Biochemist: What is the target?

Structural biologist: The MT1864/Rv1816-like C-terminal domain-containing protein, an HTH-type transcriptional regulator from Actinomycetes. The site spans several helices and a loop. Every structure and binding outcome here comes from computation, not measurement.

Biochemist: The binder is a nanobody, and both chains are numbered sequentially.

Target: MVAHVLDELADRVAAALAGRAGKDALVAFATAYREFAKAHPGRYAATQPRLDPQKATPEVVAAGRRHAELTRAILRGYGVPESEQTPAVRLLSSTFHGYVTLEIAGGFAHTGDVDASWSRILDALDVTLRNWPTD

Starting nanobody: QVQLQESGGGLVQAGGSLRLSCAASGSIGDGDWMGWYRQAPGKEREFVAAINSGGITYYADSVKGRFTISRDNAKNTVYLQMNSLKPEDTAVYYCAVVVREWYIDAYWGQGTQVTVSS

Computed backbone of the complex, before any changes:
Amino acid sequence: MVAHVLDELADRVAAALAGRAGKDALVAFATAYREFAKAHPGRYAATQPRLDPQKATPEVVAAGRRHAELTRAILRGYGVPESEQTPAVRLLSSTFHGYVTLEIAGGFAHTGDVDASWSRILDALDVTLRNWPTD
Amino acid sequence: QVQLQESGGGLVQAGGSLRLSCAASGSIGDGDWMGWYRQAPGKEREFVAAINSGGITYYADSVKGRFTISRDNAKNTVYLQMNSLKPEDTAVYYCAVVVREWYIDAYWGQGTQVTVSS
Repeated sequence: MVAHVLDELADRVAAALAGRAGKDALVAFATAYREFAKAHPGRYAATQPRLDPQKATPEVVAAGRRHAELTRAILRGYGVPESEQTPAVRLLSSTFHGYVTLEIAGGFAHTGDVDASWSRILDALDVTLRNWPTD
Repeated sequence: QVQLQESGGGLVQAGGSLRLSCAASGSIGDGDWMGWYRQAPGKEREFVAAINSGGITYYADSVKGRFTISRDNAKNTVYLQMNSLKPEDTAVYYCAVVVREWYIDAYWGQGTQVTVSS
């Protein structure tokens, strides 16, 4: 169940990343993630349970690793060192999850430009990742 | 990368006891879980017990009251005391570190055989 959803998201992300690097890869990843969450909010929610060691089946772990490998490839392209991969992954996951969750729940339901603010967040992430501490 | 080394498996009579140990090398973060999973022939790997660095524990219903998990944070070592063993407990026991970055992930040891004869 969760493994199939994670694999579908990884397929969409991988397709979006083909031939892209740097900011283009970040934007492609972010767009695919957001579009999936908006189009399939129930399936998206199923991927977000709190950490439960009882649910660490080989199938779920393998599916999650596909997503992690795609994410870490983007970060290595930015030059983020291996020792810094975890906090950088957490920056991305928290930002994307927080935004799409609020967006799906109607938290931006006024005339504000939701796409423009998303774009500005990606610009800020690009700057942050380009300047991530080395070492 | 986390590397895991299990020990303590073996052959034991029903009603007996065994103590499994698993030492982890490499980085284990605060809030990460260490635990034990098992796989009997022809069956899927199933959860047995887990403990985090703060001492919070989970047990599978099938082992509650018989198995006790404990952890020595200074040695990055987890222990599984298995009492009142039954033939149904026969399996390869895998040590694991369970984490979450974006999604749940786990690092597995090589496994240690536990065989409980009737």

Substitutions are all in the binder, each made on the running best. What does R100Q do?

Structural biologist: Arg100, in CDR3, hydrogen-bonds to the target's Pro49 backbone and rests against Leu51. Predicted binding is about unchanged. Glutamine keeps these contacts and also bonds to the Leu51 backbone, so the charge seems dispensable.

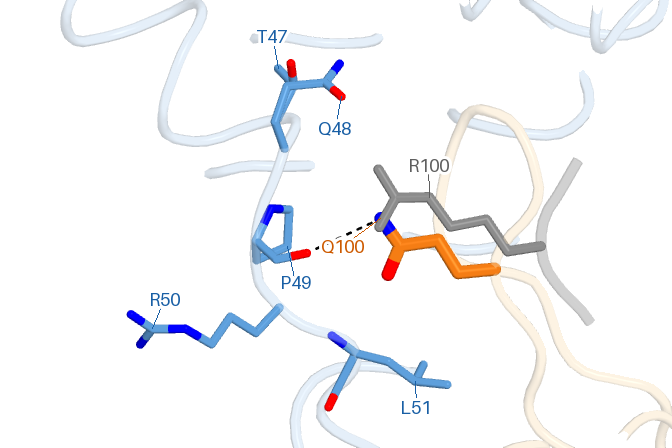
R100Q near target Pro49 and Leu51, with the old side chain gray, the new one orange and target residues blue. Throughout, dashed lines are the polar contacts of just the one model drawn; the text follows the consensus of the predictions, so the two can differ.

Biochemist: And W102Y?

Structural biologist: Trp102 fills a largely hydrophobic target pocket lined by residues including Phe29, Tyr33, Val89, Leu92 and Phe96, and hydrogen-bonds to that tyrosine. The substitution is predicted to weaken binding. The new ring bonds to target Tyr33 and Tyr44 but leaves most of the nonpolar lining, perhaps drawn away by its hydroxyl.

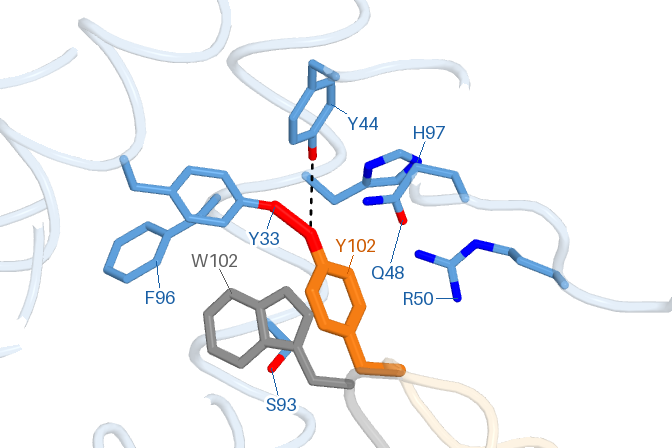
W102Y with target Tyr33, Tyr44, Ser93 and His97.

Biochemist: What about W102F?

Structural biologist: Replacing the same pocket tryptophan makes little predicted difference. Phenylalanine retains target Phe29, Tyr33, Thr71, Val89 and Ser93 without the hydrogen bond, suggesting that nonpolar contact matters more.

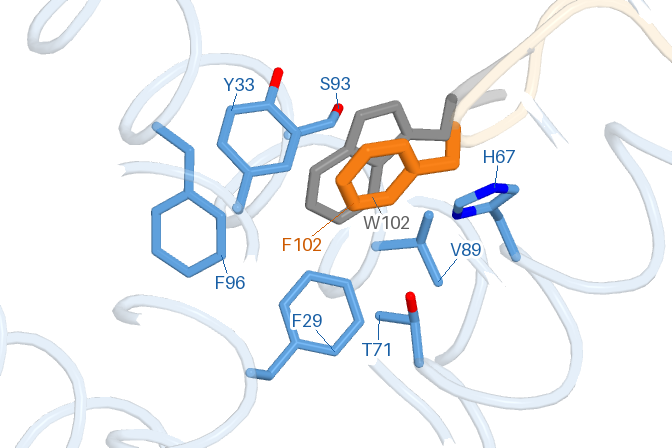
W102F with target Phe29, Tyr33, Thr71 and Val89.

Biochemist: R100Y together with W102L?

Structural biologist: Arg100 lies along the target's loop, and Trp102 in the pocket. Modelled binding holds steady. Tyr100 leans on target Pro49 and Leu51, while Leu102 reaches Val89 and Ser93. In this pairing, a smaller nonpolar pocket residue apparently suffices.

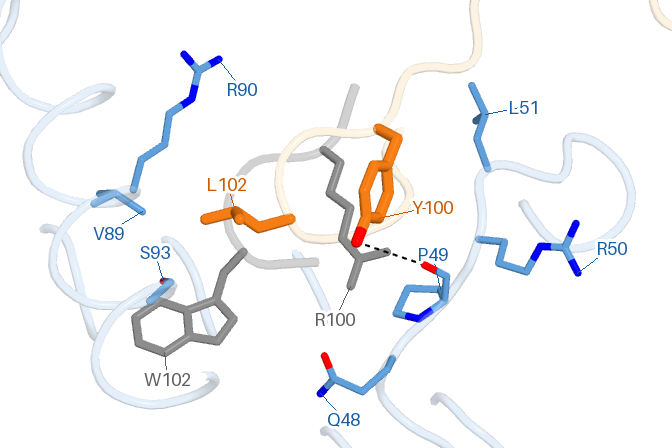
R100Y and W102L with target Pro49, Leu51, Val89 and Ser93.

Biochemist: How does Y103E fare?

Structural biologist: Tyr103, also in CDR3, nestles among target Leu6, Thr47, Gly64 and His67. This design is predicted to weaken binding greatly. No reliable bound arrangement emerges, so its contacts are unknown. Trading a ring for a charge in that sheltered spot is probably costly.

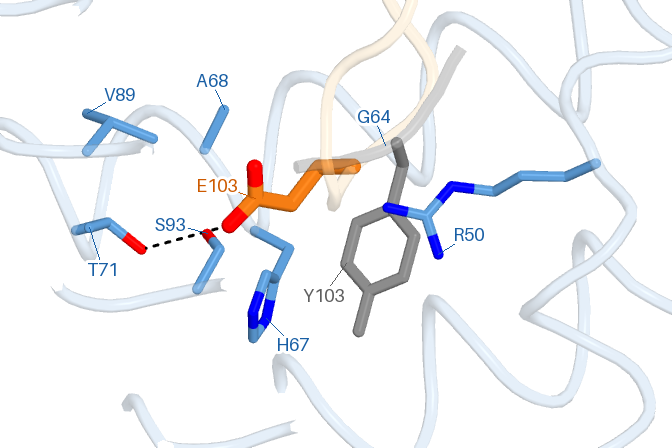
Y103E with target Gly64, His67 and Ala68.

Biochemist: What happens with W33Y?

Structural biologist: Trp33, in CDR1, lies against target Leu51 and Pro53. Tyrosine is predicted to strengthen binding, and this design becomes the running best. It keeps both partners, while binder Tyr58 gains contact with target Asp52. The smaller ring may let the loop settle closer.

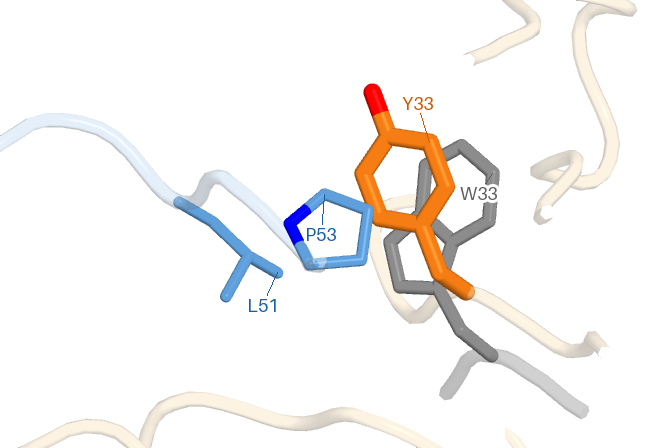
W33Y with target Leu51 and Pro53.

Biochemist: And Y33N?

Structural biologist: The binder's Tyr33 covers target Leu51 and Pro53. Asparagine is expected to weaken binding. It keeps Pro53 but loses Leu51, and binder Tyr58 loses Asp52 and Gln54. A short polar side chain probably cannot span this nonpolar patch.

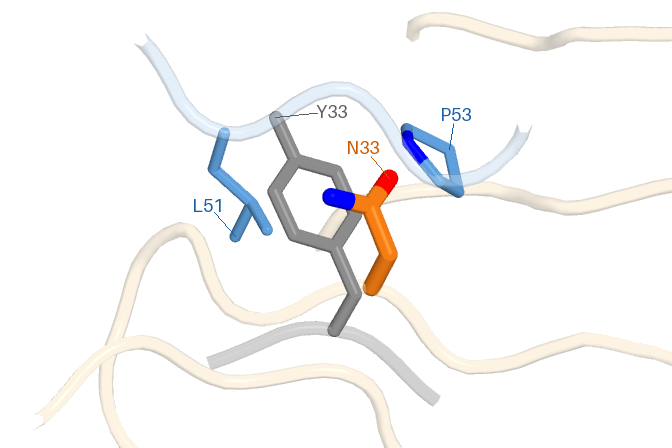
Y33N with target Leu51 and Pro53.

Biochemist: What does I104L do?

Structural biologist: Ile104, in CDR3, touches target Leu51 and Ala56. The prediction stays about level. Leucine adds Pro49 and Lys55, but binder Val98 loses Ala56, so the broader contact may just redistribute the packing.

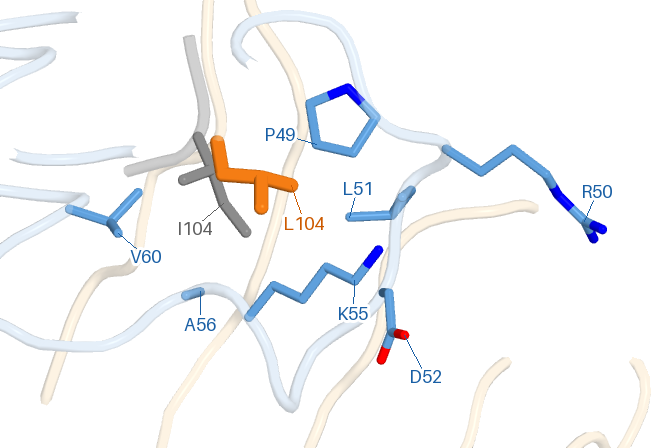
I104L with target Pro49, Leu51, Lys55 and Ala56.

Biochemist: Y58L with Y107H?

Structural biologist: Tyr58, in CDR2, meets target Asp52, Pro53 and Gln54, while Tyr107, in CDR3, grazes Arg65. Predicted binding hardly moves. Leu58 keeps only Pro53, and His107 stays peripheral, suggesting that the proline is the important partner for position 58.

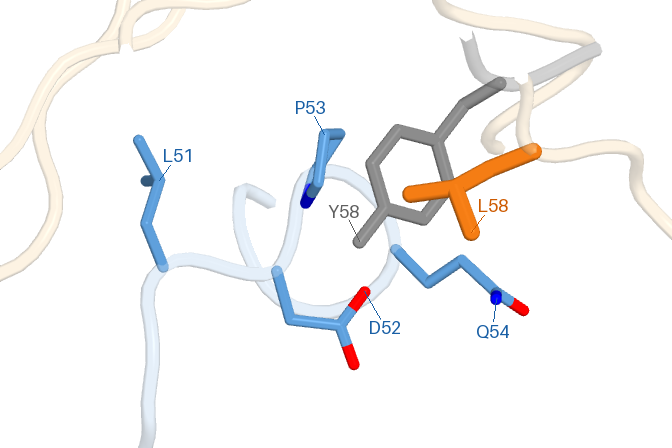
Y58L with target Asp52, Pro53 and Gln54.

Biochemist: And A106I?

Structural biologist: Ala106, in CDR3, hydrogen-bonds through its backbone to target Arg65. No real change is predicted. Isoleucine preserves that bond and reaches Ala56 and Val61, though lost contacts at binder Val98 and Tyr103 may offset this.

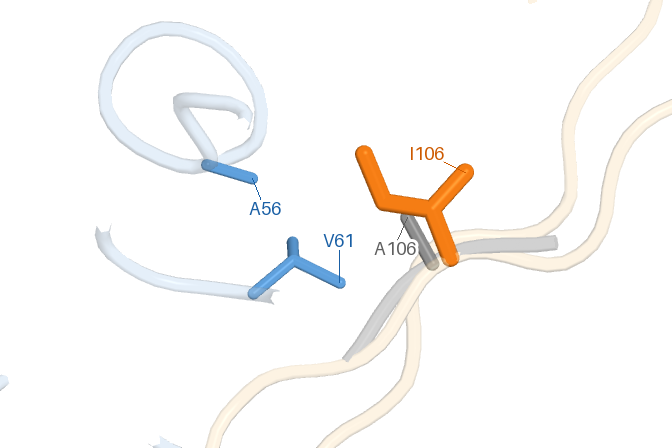
A106I with target Ala56 and Val61.

Biochemist: What about Y58F with Y107H?

Structural biologist: Tyr58 lies along target Asp52 to Gln54, and Tyr107 skims Arg65. Computed binding is much the same. Phe58 holds Pro53 and Gln54, and His107 remains marginal, so the hydroxyl at 58 looks unnecessary.

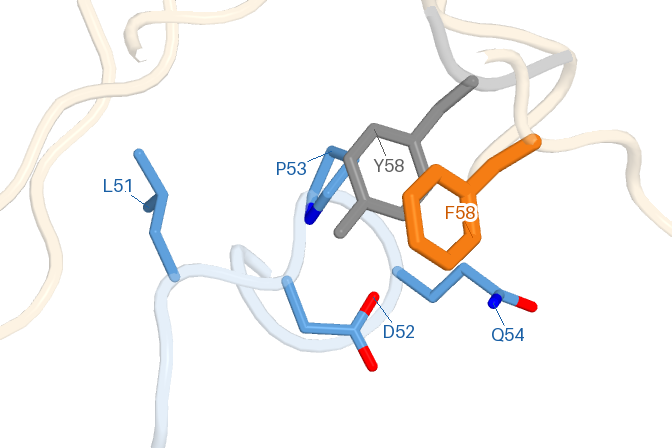
Y58F with target Asp52, Pro53 and Gln54.

Biochemist: Y103F plus Y107V?

Structural biologist: Tyr103 sits among target Leu6, Thr47, Gly64 and His67, with Tyr107 at the rim near Arg65. The pair leaves predicted binding about where it is. Phe103 keeps those neighbors and adds Leu9, while Val107 has no lasting contact. The ring at 103 seems to count for more than its hydroxyl.

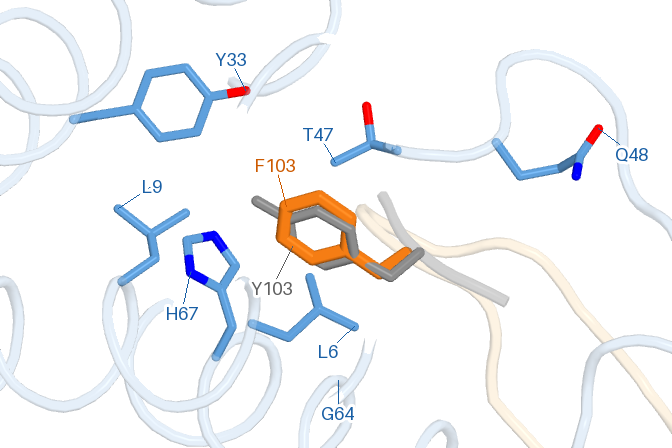
Y103F with target Leu6, Leu9, Thr47 and His67.

Biochemist: A50H with Y58T?

Structural biologist: Ala50 and Tyr58, both in CDR2, meet target Pro53, the tyrosine also touching Asp52 and Gln54. Together the substitutions are predicted to weaken binding. His50 still meets Pro53, but Thr58 merely brushes Gln54. Crowding by histidine or lost cover over the proline could be responsible.

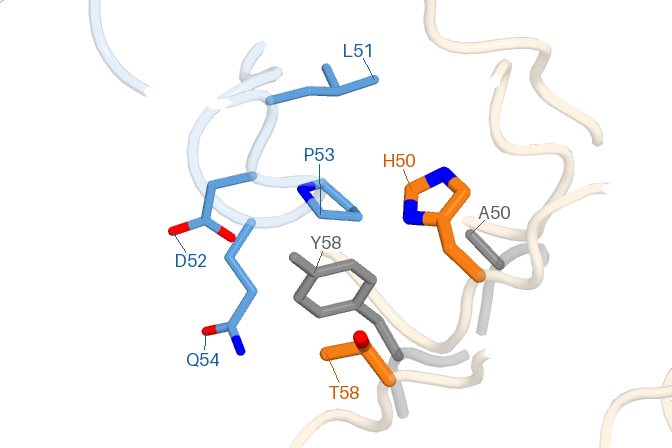
A50H and Y58T with target Asp52, Pro53 and Gln54.

Biochemist: How about D105E?

Structural biologist: Asp105, in CDR3, forms a salt bridge with target Arg65. Glutamate is predicted to strengthen binding, giving a new running best. It loses the bridge and only grazes Val61 and Ala68, while binder Ala106 gains Val61. These contacts do not readily explain the improvement.

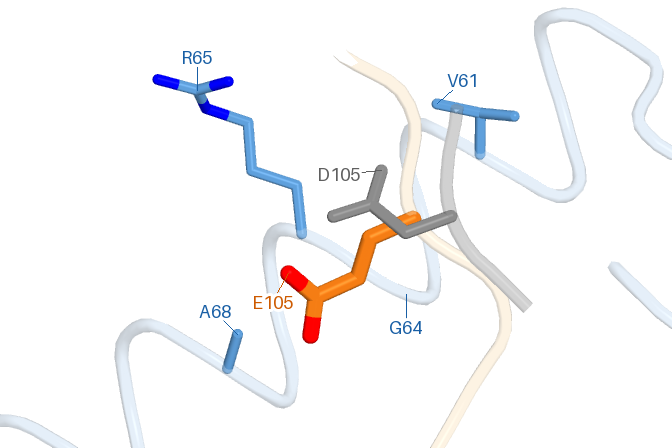
D105E with target Val61, Arg65 and Ala68.

Biochemist: And E101I?

Structural biologist: In the running best, Glu101 of CDR3 makes a salt bridge with target Arg90. The substitution is predicted to weaken binding. Isoleucine rests on Thr86, Val89 and Arg90, and binder Trp102 loses its hydrogen bond to target Tyr33. Nonpolar contact apparently cannot replace the charge pairing.

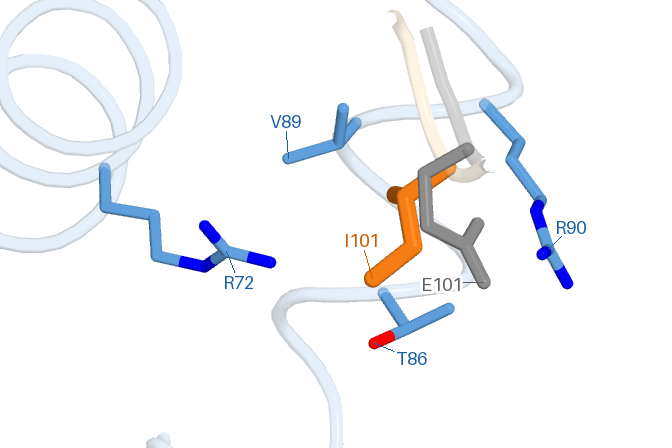
E101I with target Thr86, Val89 and Arg90.

Biochemist: A50S with R100Y?

Structural biologist: Ala50 touches target Pro53, while Arg100 now hydrogen-bonds to Gln48 and the Pro49 backbone and contacts Leu51. The combination is predicted to weaken binding sharply. Ser50 scarcely reaches Pro53, Tyr100 lies on Arg50 and Leu51 without those bonds, and binder Tyr33 and Ile104 lose Leu51. The hold on the loop seems to loosen. R100Y is tolerated in the earlier pairing, but the background differs, so neither substitution can be blamed alone.

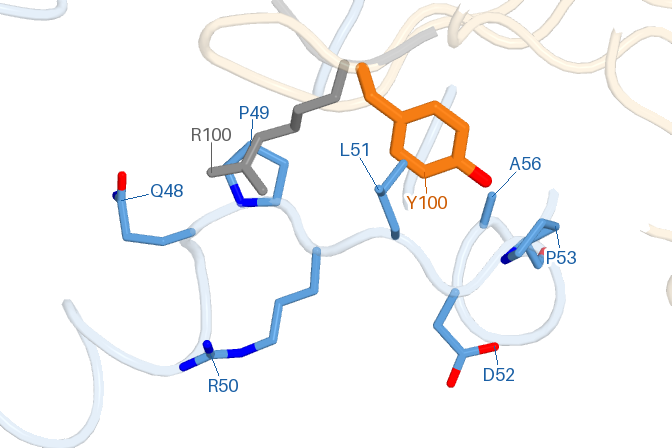
R100Y with target Gln48, Pro49, Arg50 and Leu51.

Biochemist: What about V99F with I104M?

Structural biologist: Val99, in CDR3, brushes target Leu51, and Ile104 now contacts Leu51 and Val60. This design is predicted to strengthen binding and becomes the running best. Phe99 still only skims Leu51, while Met104 lies against Leu51, Lys55 and Ala56. Flexible methionine may fit the loop better, or phenylalanine may brace CDR3, but their effects cannot be separated.

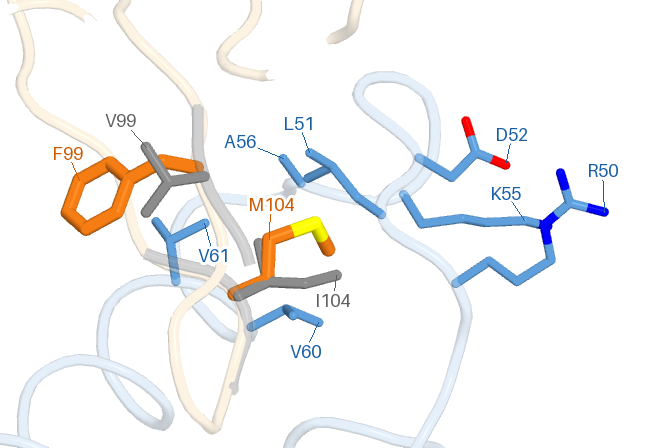
V99F and I104M with target Leu51, Lys55, Ala56 and Val60.

Biochemist: Which design is best overall?

Structural biologist: That one, carrying W33Y, V99F, I104M and D105E. It is predicted to bind far more strongly than the start, with a confidently modelled interface.

Final nanobody: QVQLQESGGGLVQAGGSLRLSCAASGSIGDGDYMGWYRQAPGKEREFVAAINSGGITYYADSVKGRFTISRDNAKNTVYLQMNSLKPEDTAVYYCAVVFREWYMEAYWGQGTQVTVSS

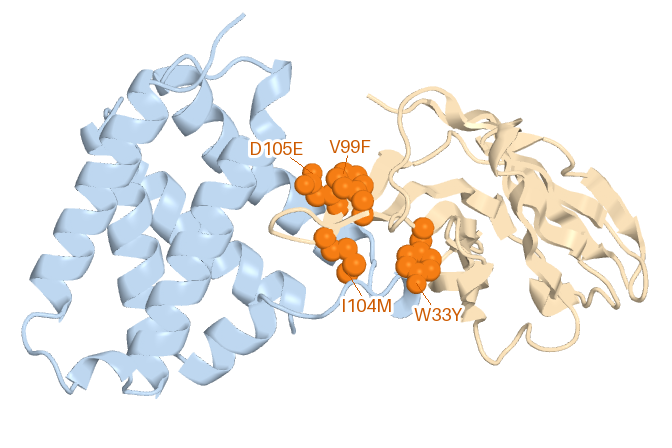
The final complex, with the target pale blue, the binder pale orange and side chains that differ from the start as orange spheres.

Biochemist: So what does this target want from a binder?

Structural biologist: The predictions favor nonpolar side chains between its helices: tryptophan or phenylalanine at binder position 102, and an aromatic ring at 103. Around the target's Leu51 and Pro53, they favor tyrosine at binder position 33, alanine at 50, a sizable hydrophobic residue at 58, and Met104 together with Phe99. Glutamate suits 101, facing target Arg90, and also 105. Arginine or glutamine at 100 can hydrogen-bond to the loop, and 106 and 107 appear tolerant.

They disfavor glutamate at 103, tyrosine at 102, asparagine at 33, isoleucine in place of the charge at 101, and the pairs A50H with Y58T and A50S with R100Y.